# Reading a nanobody interface through its mutants

The target is phenylacetic acid degradation protein from Comamonadaceae.

Target sequence: MLDTPTPPGPGWKVRSLTGFIEHAGPLWARREDGGWAYGFAVAPQHLNPAGSAHGGALMTLMDHALSAIAWEACERSPCVTLQMDSHFVSPVRPGQFVEARAEVVERTGSLVFMRGELRTSESLVLTASALMKTLK

Starting nanobody, numbered sequentially along the chain: QVQLVESGGGVVQPGRSLRLSCAASGFTFRIKSMGWYRQAPGKQRELVASIGSGGSDTNYADSVKGRFTISRDNSKNTMYLQMNSLKPEDTAVYYCATGKSMFRLNDYYWGQGTQVTVSS

Predicted structure:
């Protein structure tokens, strides 16, 4: 019998997506006030050798949130990441849930300027700024 | 200064329609998600419908699905709520709202509200 993962709180649901996120996840998503939040429940597969969440795993979650929000803002046109700058603020330990949120700062032509954060219930984990490009 | 101004409320009979408008100013409307909320006397304010900045990501309260349609016109900085098949339980003050930031949940700008009354 396959176990269903326990939701980290009200409204969070696991999303079944193919590709890289299938290996980096499971990806959680929650509909929020005018948008979506995403998350990882940090587990052994996410850890660096020192026992904290790998910076690449955190960037994967951040990129997903940035991409999803940009996609909606661009009338669901495909978008690609051109640049993402990240500041890693706090470590994340196994058993913690990391929440990702993103917003559009400005949109000009095919470019979408984005801002994002990763947070646990206790702390700010990562801040990001990004530039996305629509493929029309 | 952020302003959200609702209009289009009124008194109507059950089964009729109303269209609410929310005129927005003081912020970049086209990059913000927007929502309609309502509050009936003695009840907590509740989400009725929301719409993403691109206009495609819509969400509705179960009680209004199939009857209400949210939309927006980014060129006019205006959000709309088309309310069809109105019922007495839709009677409430309807508010236009937008979050101040996705990073600060439950922190909104609110309009003044417009009264919708559905009675026979």
């Amino acid at each position: 019998m396959l176990d269903t993962p326990t939701p980290p709180g009200p409204g969070w649901k696991v999303r079944s997506l193919t590709g890289f996120i299938e290996h980096a996840g499971p990806l959680w998503a929650r509909r929020e006030d005018g948008g979506w939040a995403y998350g990882f429940a940090v587990a052994p597969q996410h850890l660096n050798p020192a026992g904290s969440a790998h910076g690449g795993a955190l960037m994967t979650l951040m990129d997903h949130a940035l991409s999803a929000i940009a996609w909606e803002a661009c009338e669901r046109s495909p978008c690609v990441t051109l640049q993402m700058d990240s500041h890693f603020v706090s470590p994340v330990r196994p058993g913690q849930f990391v929440e990702a949120r993103a917003e559009v700062v400005e949109r000009t032509g095919s470019l979408v300027f984005m801002r994002g954060e990763l947070r646990t219930s206790e702390s700010l984990v990562l801040t990001a700024s990004a530039l996305m490009k629509t493929l029309k | 200064q952020v302003q959200l101004v609702e209009s289009g409320g009124g008194v109507v009979q059950p089964g009729r329609s109303l269209r609410l408008s929310c005129a927005a100013s003081g912020f970049t409307f086209r990059i913000k998600s927007m929502g309609w909320y309502r509050q009936a006397p003695g009840k907590q304010r509740e989400l009725v419908a929301s719409i993403g900045s691109g206009g495609s990501d819509t969400n509705y309260a179960d009680s209004v699905k199939g009857r209400f349609t949210i939309s927006r016109d980014n060129s006019k900085n205006t959000m709309y709520l088309q309310m069809n098949s109105l019922k007495p339980e839709d009677t409430a003050v309807y508010y236009c709202a937008t979050g101040k930031s996705m990073f600060r949940l439950n922190d909104y700008y609110w309009g003044q509200g417009t009264q919708v009354t559905v009675s026979s």

All structures and mutation effects here are inferred from computational predictions, not measured.

## Across the CDR loops

The first mutant, G55Q/N106F, is predicted to bind more weakly than the starting parent sequence. Binder Gly55 in CDR2 only grazes target Glu72, and Asn106 in CDR3 just reaches target Asp33. Larger side chains may crowd these spots, but the mutant cannot be placed reliably and neither mutation is tested alone.

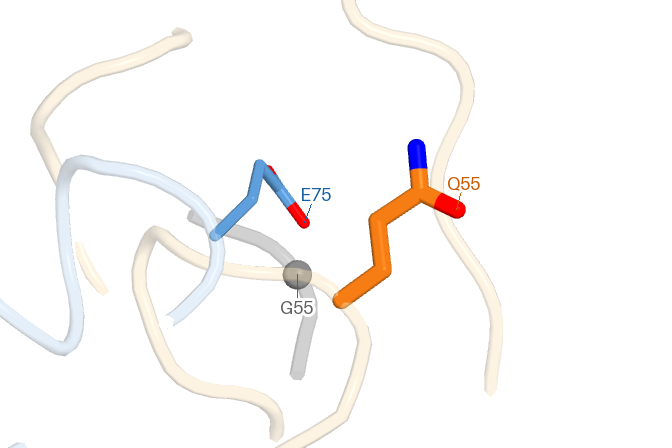
G55Q with target Glu75, showing the old side chain in gray, the new one in orange and the target in blue. Each close-up shows one of several predicted models, with close polar atoms joined by dashes; the text counts only contacts that most of the models share.

F103M/Y108V is also predicted to weaken binding. In the parent's CDR3, Phe103 lies against target strand segments Arg101–Glu103 and Arg115–Glu117, while Tyr108 hydrogen-bonds to target Asp33. Removing both rings plausibly costs packing and a polar contact, though the new arrangement is uncertain.

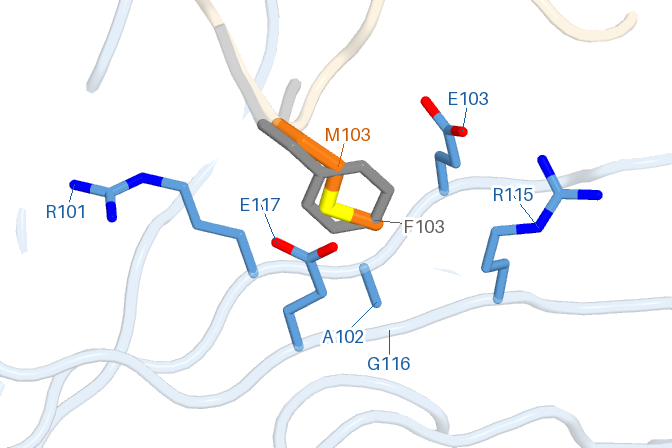
F103M with target Arg101–Glu103 and Arg115–Glu117.

With G52K/Y108K, predicted binding is far weaker. Binder Gly52 in CDR2 sits just within reach of target Glu72, and Tyr108 meets target Asp33. Lysines might seem suited to these acidic neighbors, but complementary charge helps only if the side chain fits. No dependable pose shows which mutation is responsible.

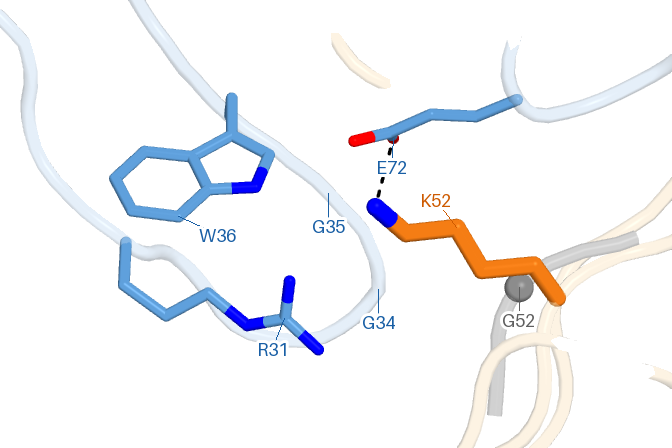
G52K with target Arg31, Gly34, Gly35, Trp36 and Glu72.

D57S is predicted to bind more weakly. Binder Asp57 in CDR2 forms a salt bridge with target Arg31, a hydrogen bond with Trp36 and a backbone hydrogen bond with Glu72. The mutant's geometry is unresolved, but a short, neutral serine cannot supply that salt bridge.

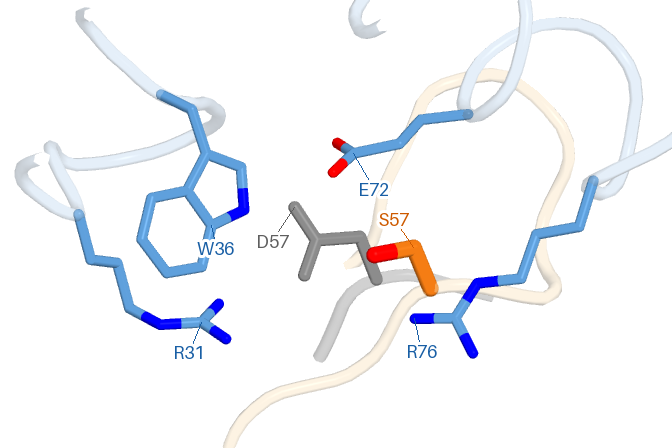
D57S with target Arg31, Trp36, Glu72 and Arg76.

Predicted binding also weakens with M102W. Binder Met102 in CDR3 rests against target Gly35 and Glu103, making a backbone hydrogen bond to the latter. A rigid indole may not fit where flexible methionine does, although there is no trustworthy structure to confirm this.

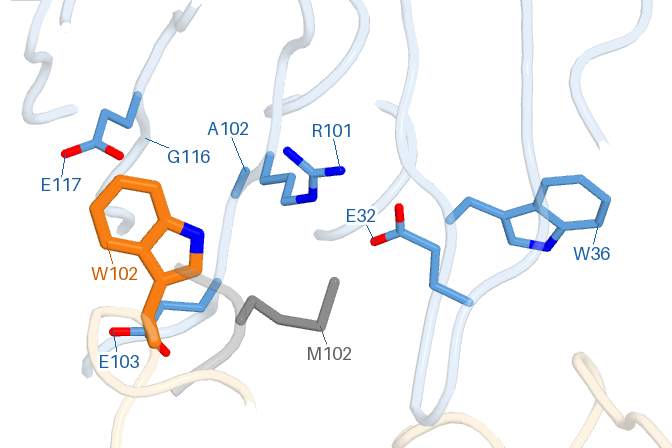
M102W with target residues including Glu32, Trp36 and Arg101–Glu103.

R30Q/S101R is predicted to weaken binding. Glutamine removes the charge that lets binder Arg30 in CDR1 pair with target Glu106, while arginine replaces a CDR3 serine that only skims target Glu103. The new contacts are uncertain, and either mutation could be costly.

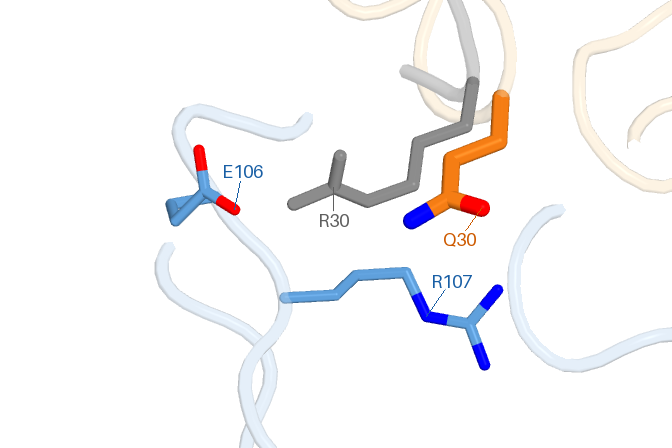
R30Q with target Glu106 and Arg107.

S101R alone is predicted to bind more weakly too, so it carries a cost even with binder Arg30 intact. The original serine's faint contact with target Glu103 does not explain why, and the arginine has no reliable placement. The parent sequence is still the starting one.

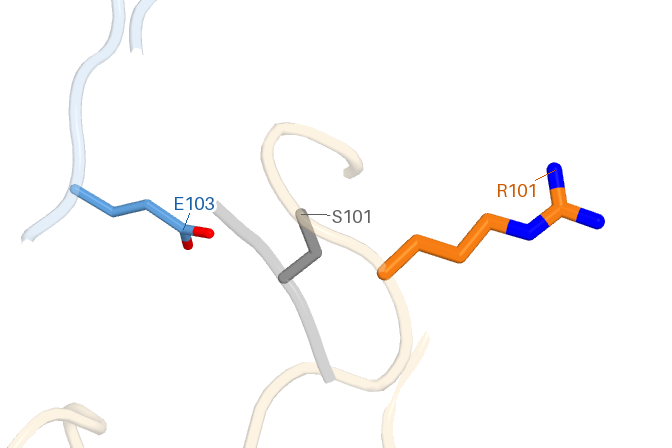
S101R with target Glu103.

## The target's Asp33–Gly34 loop

G99R is predicted to bind far more tightly and becomes the parent sequence. Binder Gly99 in CDR3 has no consistent target contact, whereas arginine lies against target Asp33 and hydrogen-bonds to its backbone. Despite the opposite charges, the modelled interaction is not a salt bridge. The added reach seems to outweigh the loss of binder Tyr108's packing against the same aspartate.

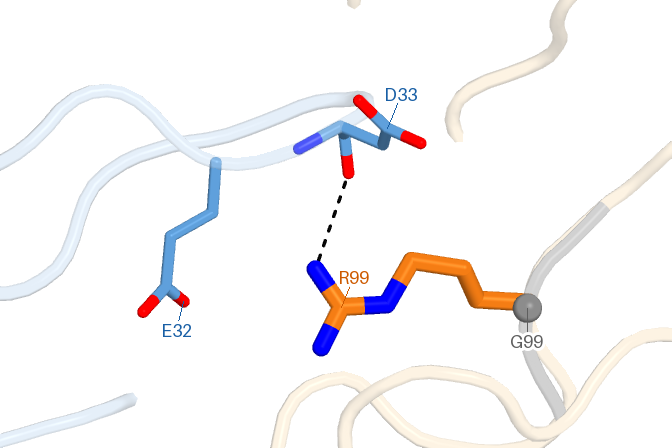
G99R with target Glu32 and Asp33.

R99S is then predicted to weaken binding sharply. Serine keeps neither of arginine's contacts with target Asp33, and a new contact between binder Met102 and target Gly34 does not compensate. Both glycine and serine appear too short to engage the loop from here.

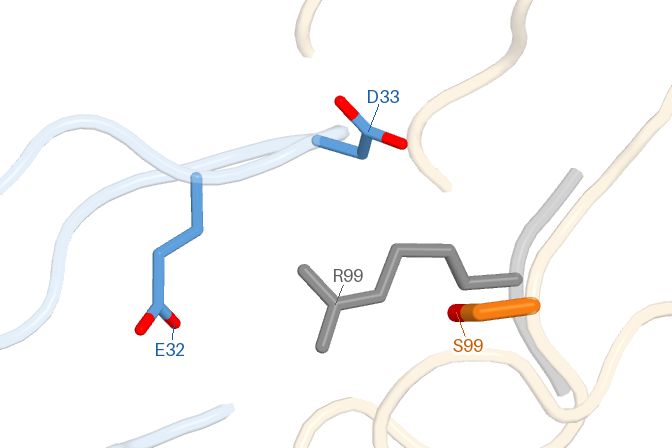
R99S with target Glu32 and Asp33.

S33P is predicted to strengthen binding and is carried forward. Binder Ser33 in CDR1 touches target Gly34 and hydrogen-bonds to its backbone, while proline retains only the packing. The contacts alone do not explain the gain, but proline's ring may hold the binder backbone in a useful shape.

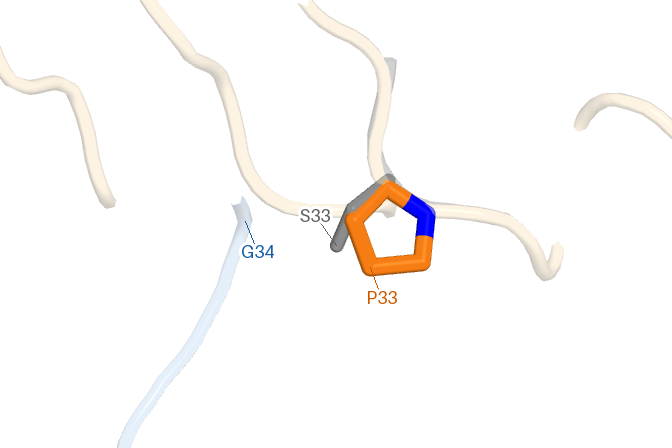
S33P with target Gly34.

## CDR3 and the target strands

F103E is predicted to bind more weakly than this new parent. Binder Phe103's broad coverage of the strands shrinks to a salt bridge with target Arg115 and contact with Glu117. The new carboxylate also sits near the like charges of target Glu103 and Glu117. Elsewhere, binder Ser50 gains loop contacts while Arg99 loses its packing against target Asp33. Lost aromatic surface and repulsion probably outweigh the new charge pair.

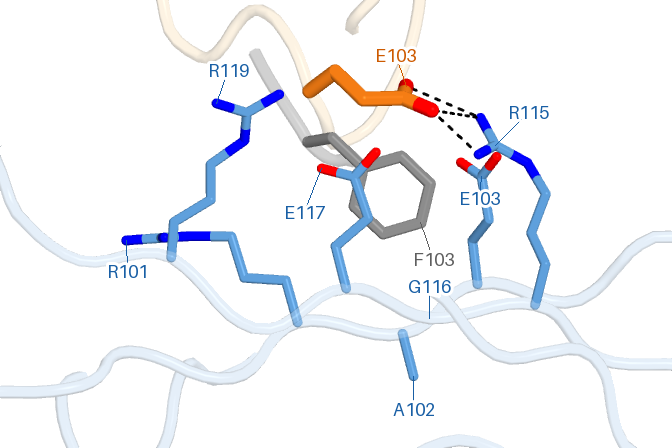
F103E with target Arg101–Glu103, Arg115–Glu117 and Arg119.

## CDR1 and CDR2, from target Gly34 to Arg76

G52R brings a large drop in predicted binding. Where binder Gly52 only brushes target Gly34 and Glu72, arginine presses against both, plus Gly35 and Trp36. Binder Ser56 meanwhile loses contact with target Arg76. Extra contacts can signal crowding, and this site probably needs a very small residue, consistent with the earlier mutant containing G52K.

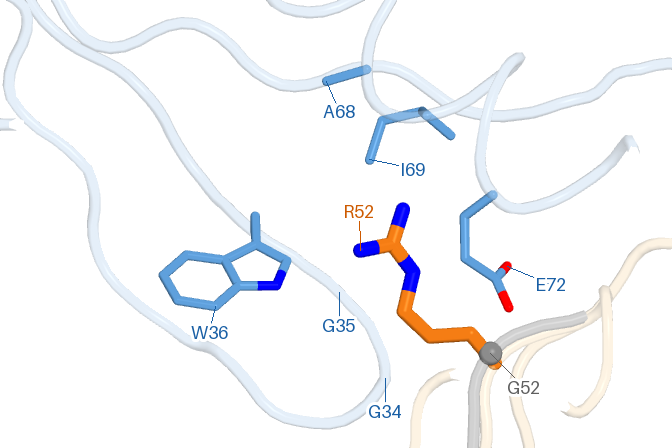
G52R with target Gly34–Trp36, Ala68, Ile69 and Glu72.

P33Q is predicted to bind far more weakly. Glutamine still touches target Gly34, as proline does, but framework Leu47 of the binder loses contact with target Asp33. Since proline also outranks serine, its compact, constrained shape may matter more than hydrogen-bonding ability.

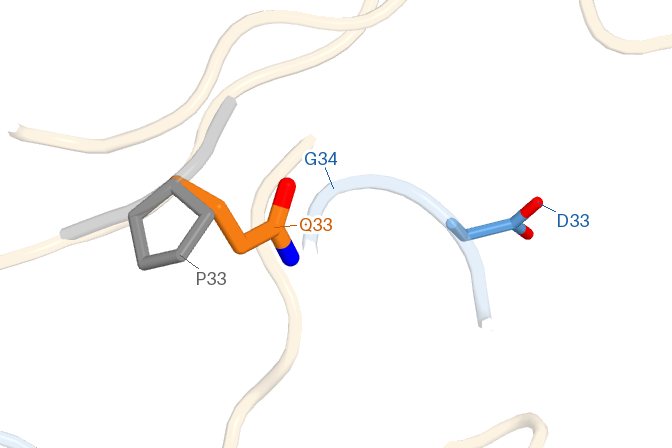
P33Q with target Asp33 and Gly34.

D57S, now on the parent carrying Pro33 and Arg99, is again predicted to weaken binding. Serine stays against target Glu72 but loses the backbone hydrogen bond to it, along with the salt bridge to target Arg31 and the hydrogen bond to Trp36. The same result in both backgrounds suggests that the carboxylate matters.

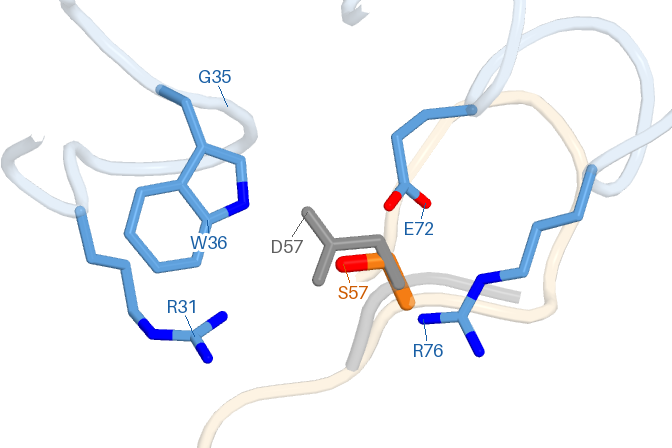
D57S with target Arg31, Gly35, Trp36, Glu72 and Arg76.

For S56F/D57S, the prediction is also weaker binding. Binder Phe56 keeps serine's contacts with target Glu72 and Arg76 and adds Glu75, but Ser57 retains only a backbone hydrogen bond to target Glu72. Binder Ser50 and Thr58 gain contacts, while Arg99 lets go of target Asp33. D57S is unfavorable alone, so this says little about the ring's own value.

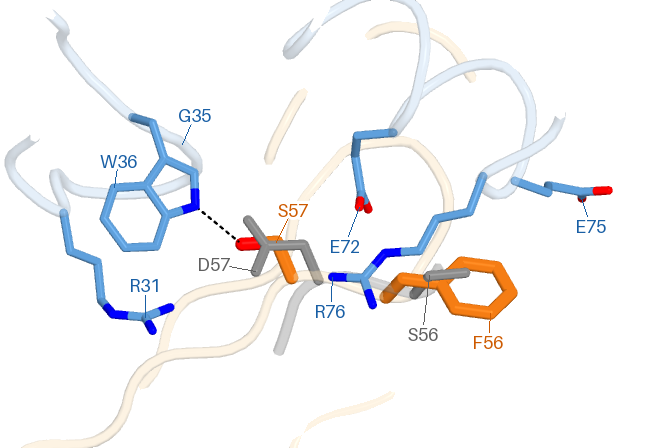
S56F/D57S with target Arg31, Gly35, Trp36, Glu72, Glu75 and Arg76.

S50D/S56Y is predicted to bind more tightly, and both CDR2 mutations are kept. Binder Ser50 hardly reaches target Gly34, whereas Asp50 forms a salt bridge with target Arg31, nestles against Asp33 and Gly34, and hydrogen-bonds to the Gly34 backbone. These gains may offset the like charge of target Asp33 nearby.

Binder Tyr56 preserves the backbone hydrogen bond to target Glu72 and spreads across Glu75 as well as Arg76. Binder Asp57 gains a salt bridge to target Arg76, and new backbone hydrogen bonds form around CDR2. In exchange, binder Ile31 loses contact with target Val105, and Arg99 loses its hydrogen bond to target Asp33. Neither mutation can be credited separately.

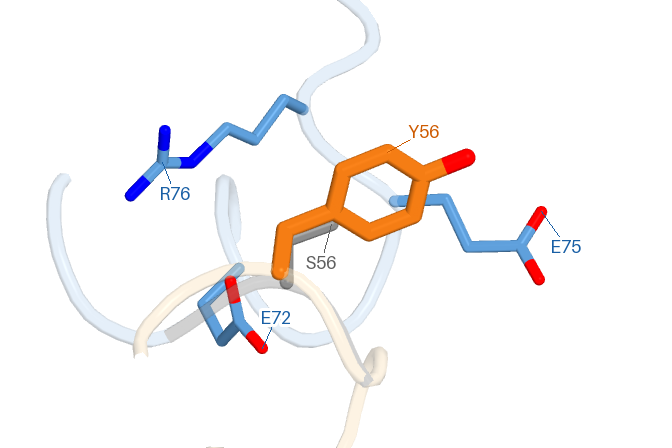
S56Y with target Glu72, Glu75 and Arg76.

## The whole interface

The best design carries S33P/S50D/S56Y/G99R and is predicted, with a confidently modelled interface, to bind far more tightly than the start.

Final sequence: QVQLVESGGGVVQPGRSLRLSCAASGFTFRIKPMGWYRQAPGKQRELVADIGSGGYDTNYADSVKGRFTISRDNSKNTMYLQMNSLKPEDTAVYYCATRKSMFRLNDYYWGQGTQVTVSS

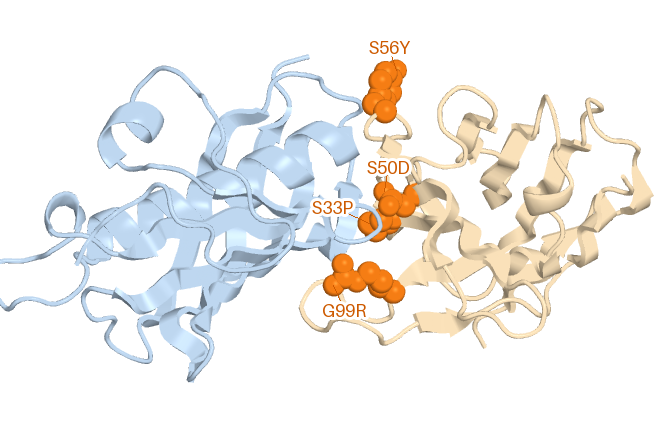
The final complex, with the target in pale blue, the binder in pale orange and side chains that differ from the start as orange spheres.

The predictions favor a binder with aromatic Phe103 across the target strands, flexible Met102 beside it, and acidic Asp57 facing target Arg31, Trp36 and Arg76. Acidic Asp50 and aromatic Tyr56 are favored as a pair. Near the target's Asp33–Gly34 loop, the binder does best with compact Pro33 and long Arg99, although the arginine's contacts do not persist in the final model. Binder Arg30 pairs with target Glu106, and binder Tyr37 and Tyr108 hydrogen-bond to target Asp33, but none is tested alone.

On the binder, the predictions argue against long side chains at position 52, glutamine at 33, serine at 57, very short residues at 99, arginine at 101, tryptophan at 102 and glutamate at 103.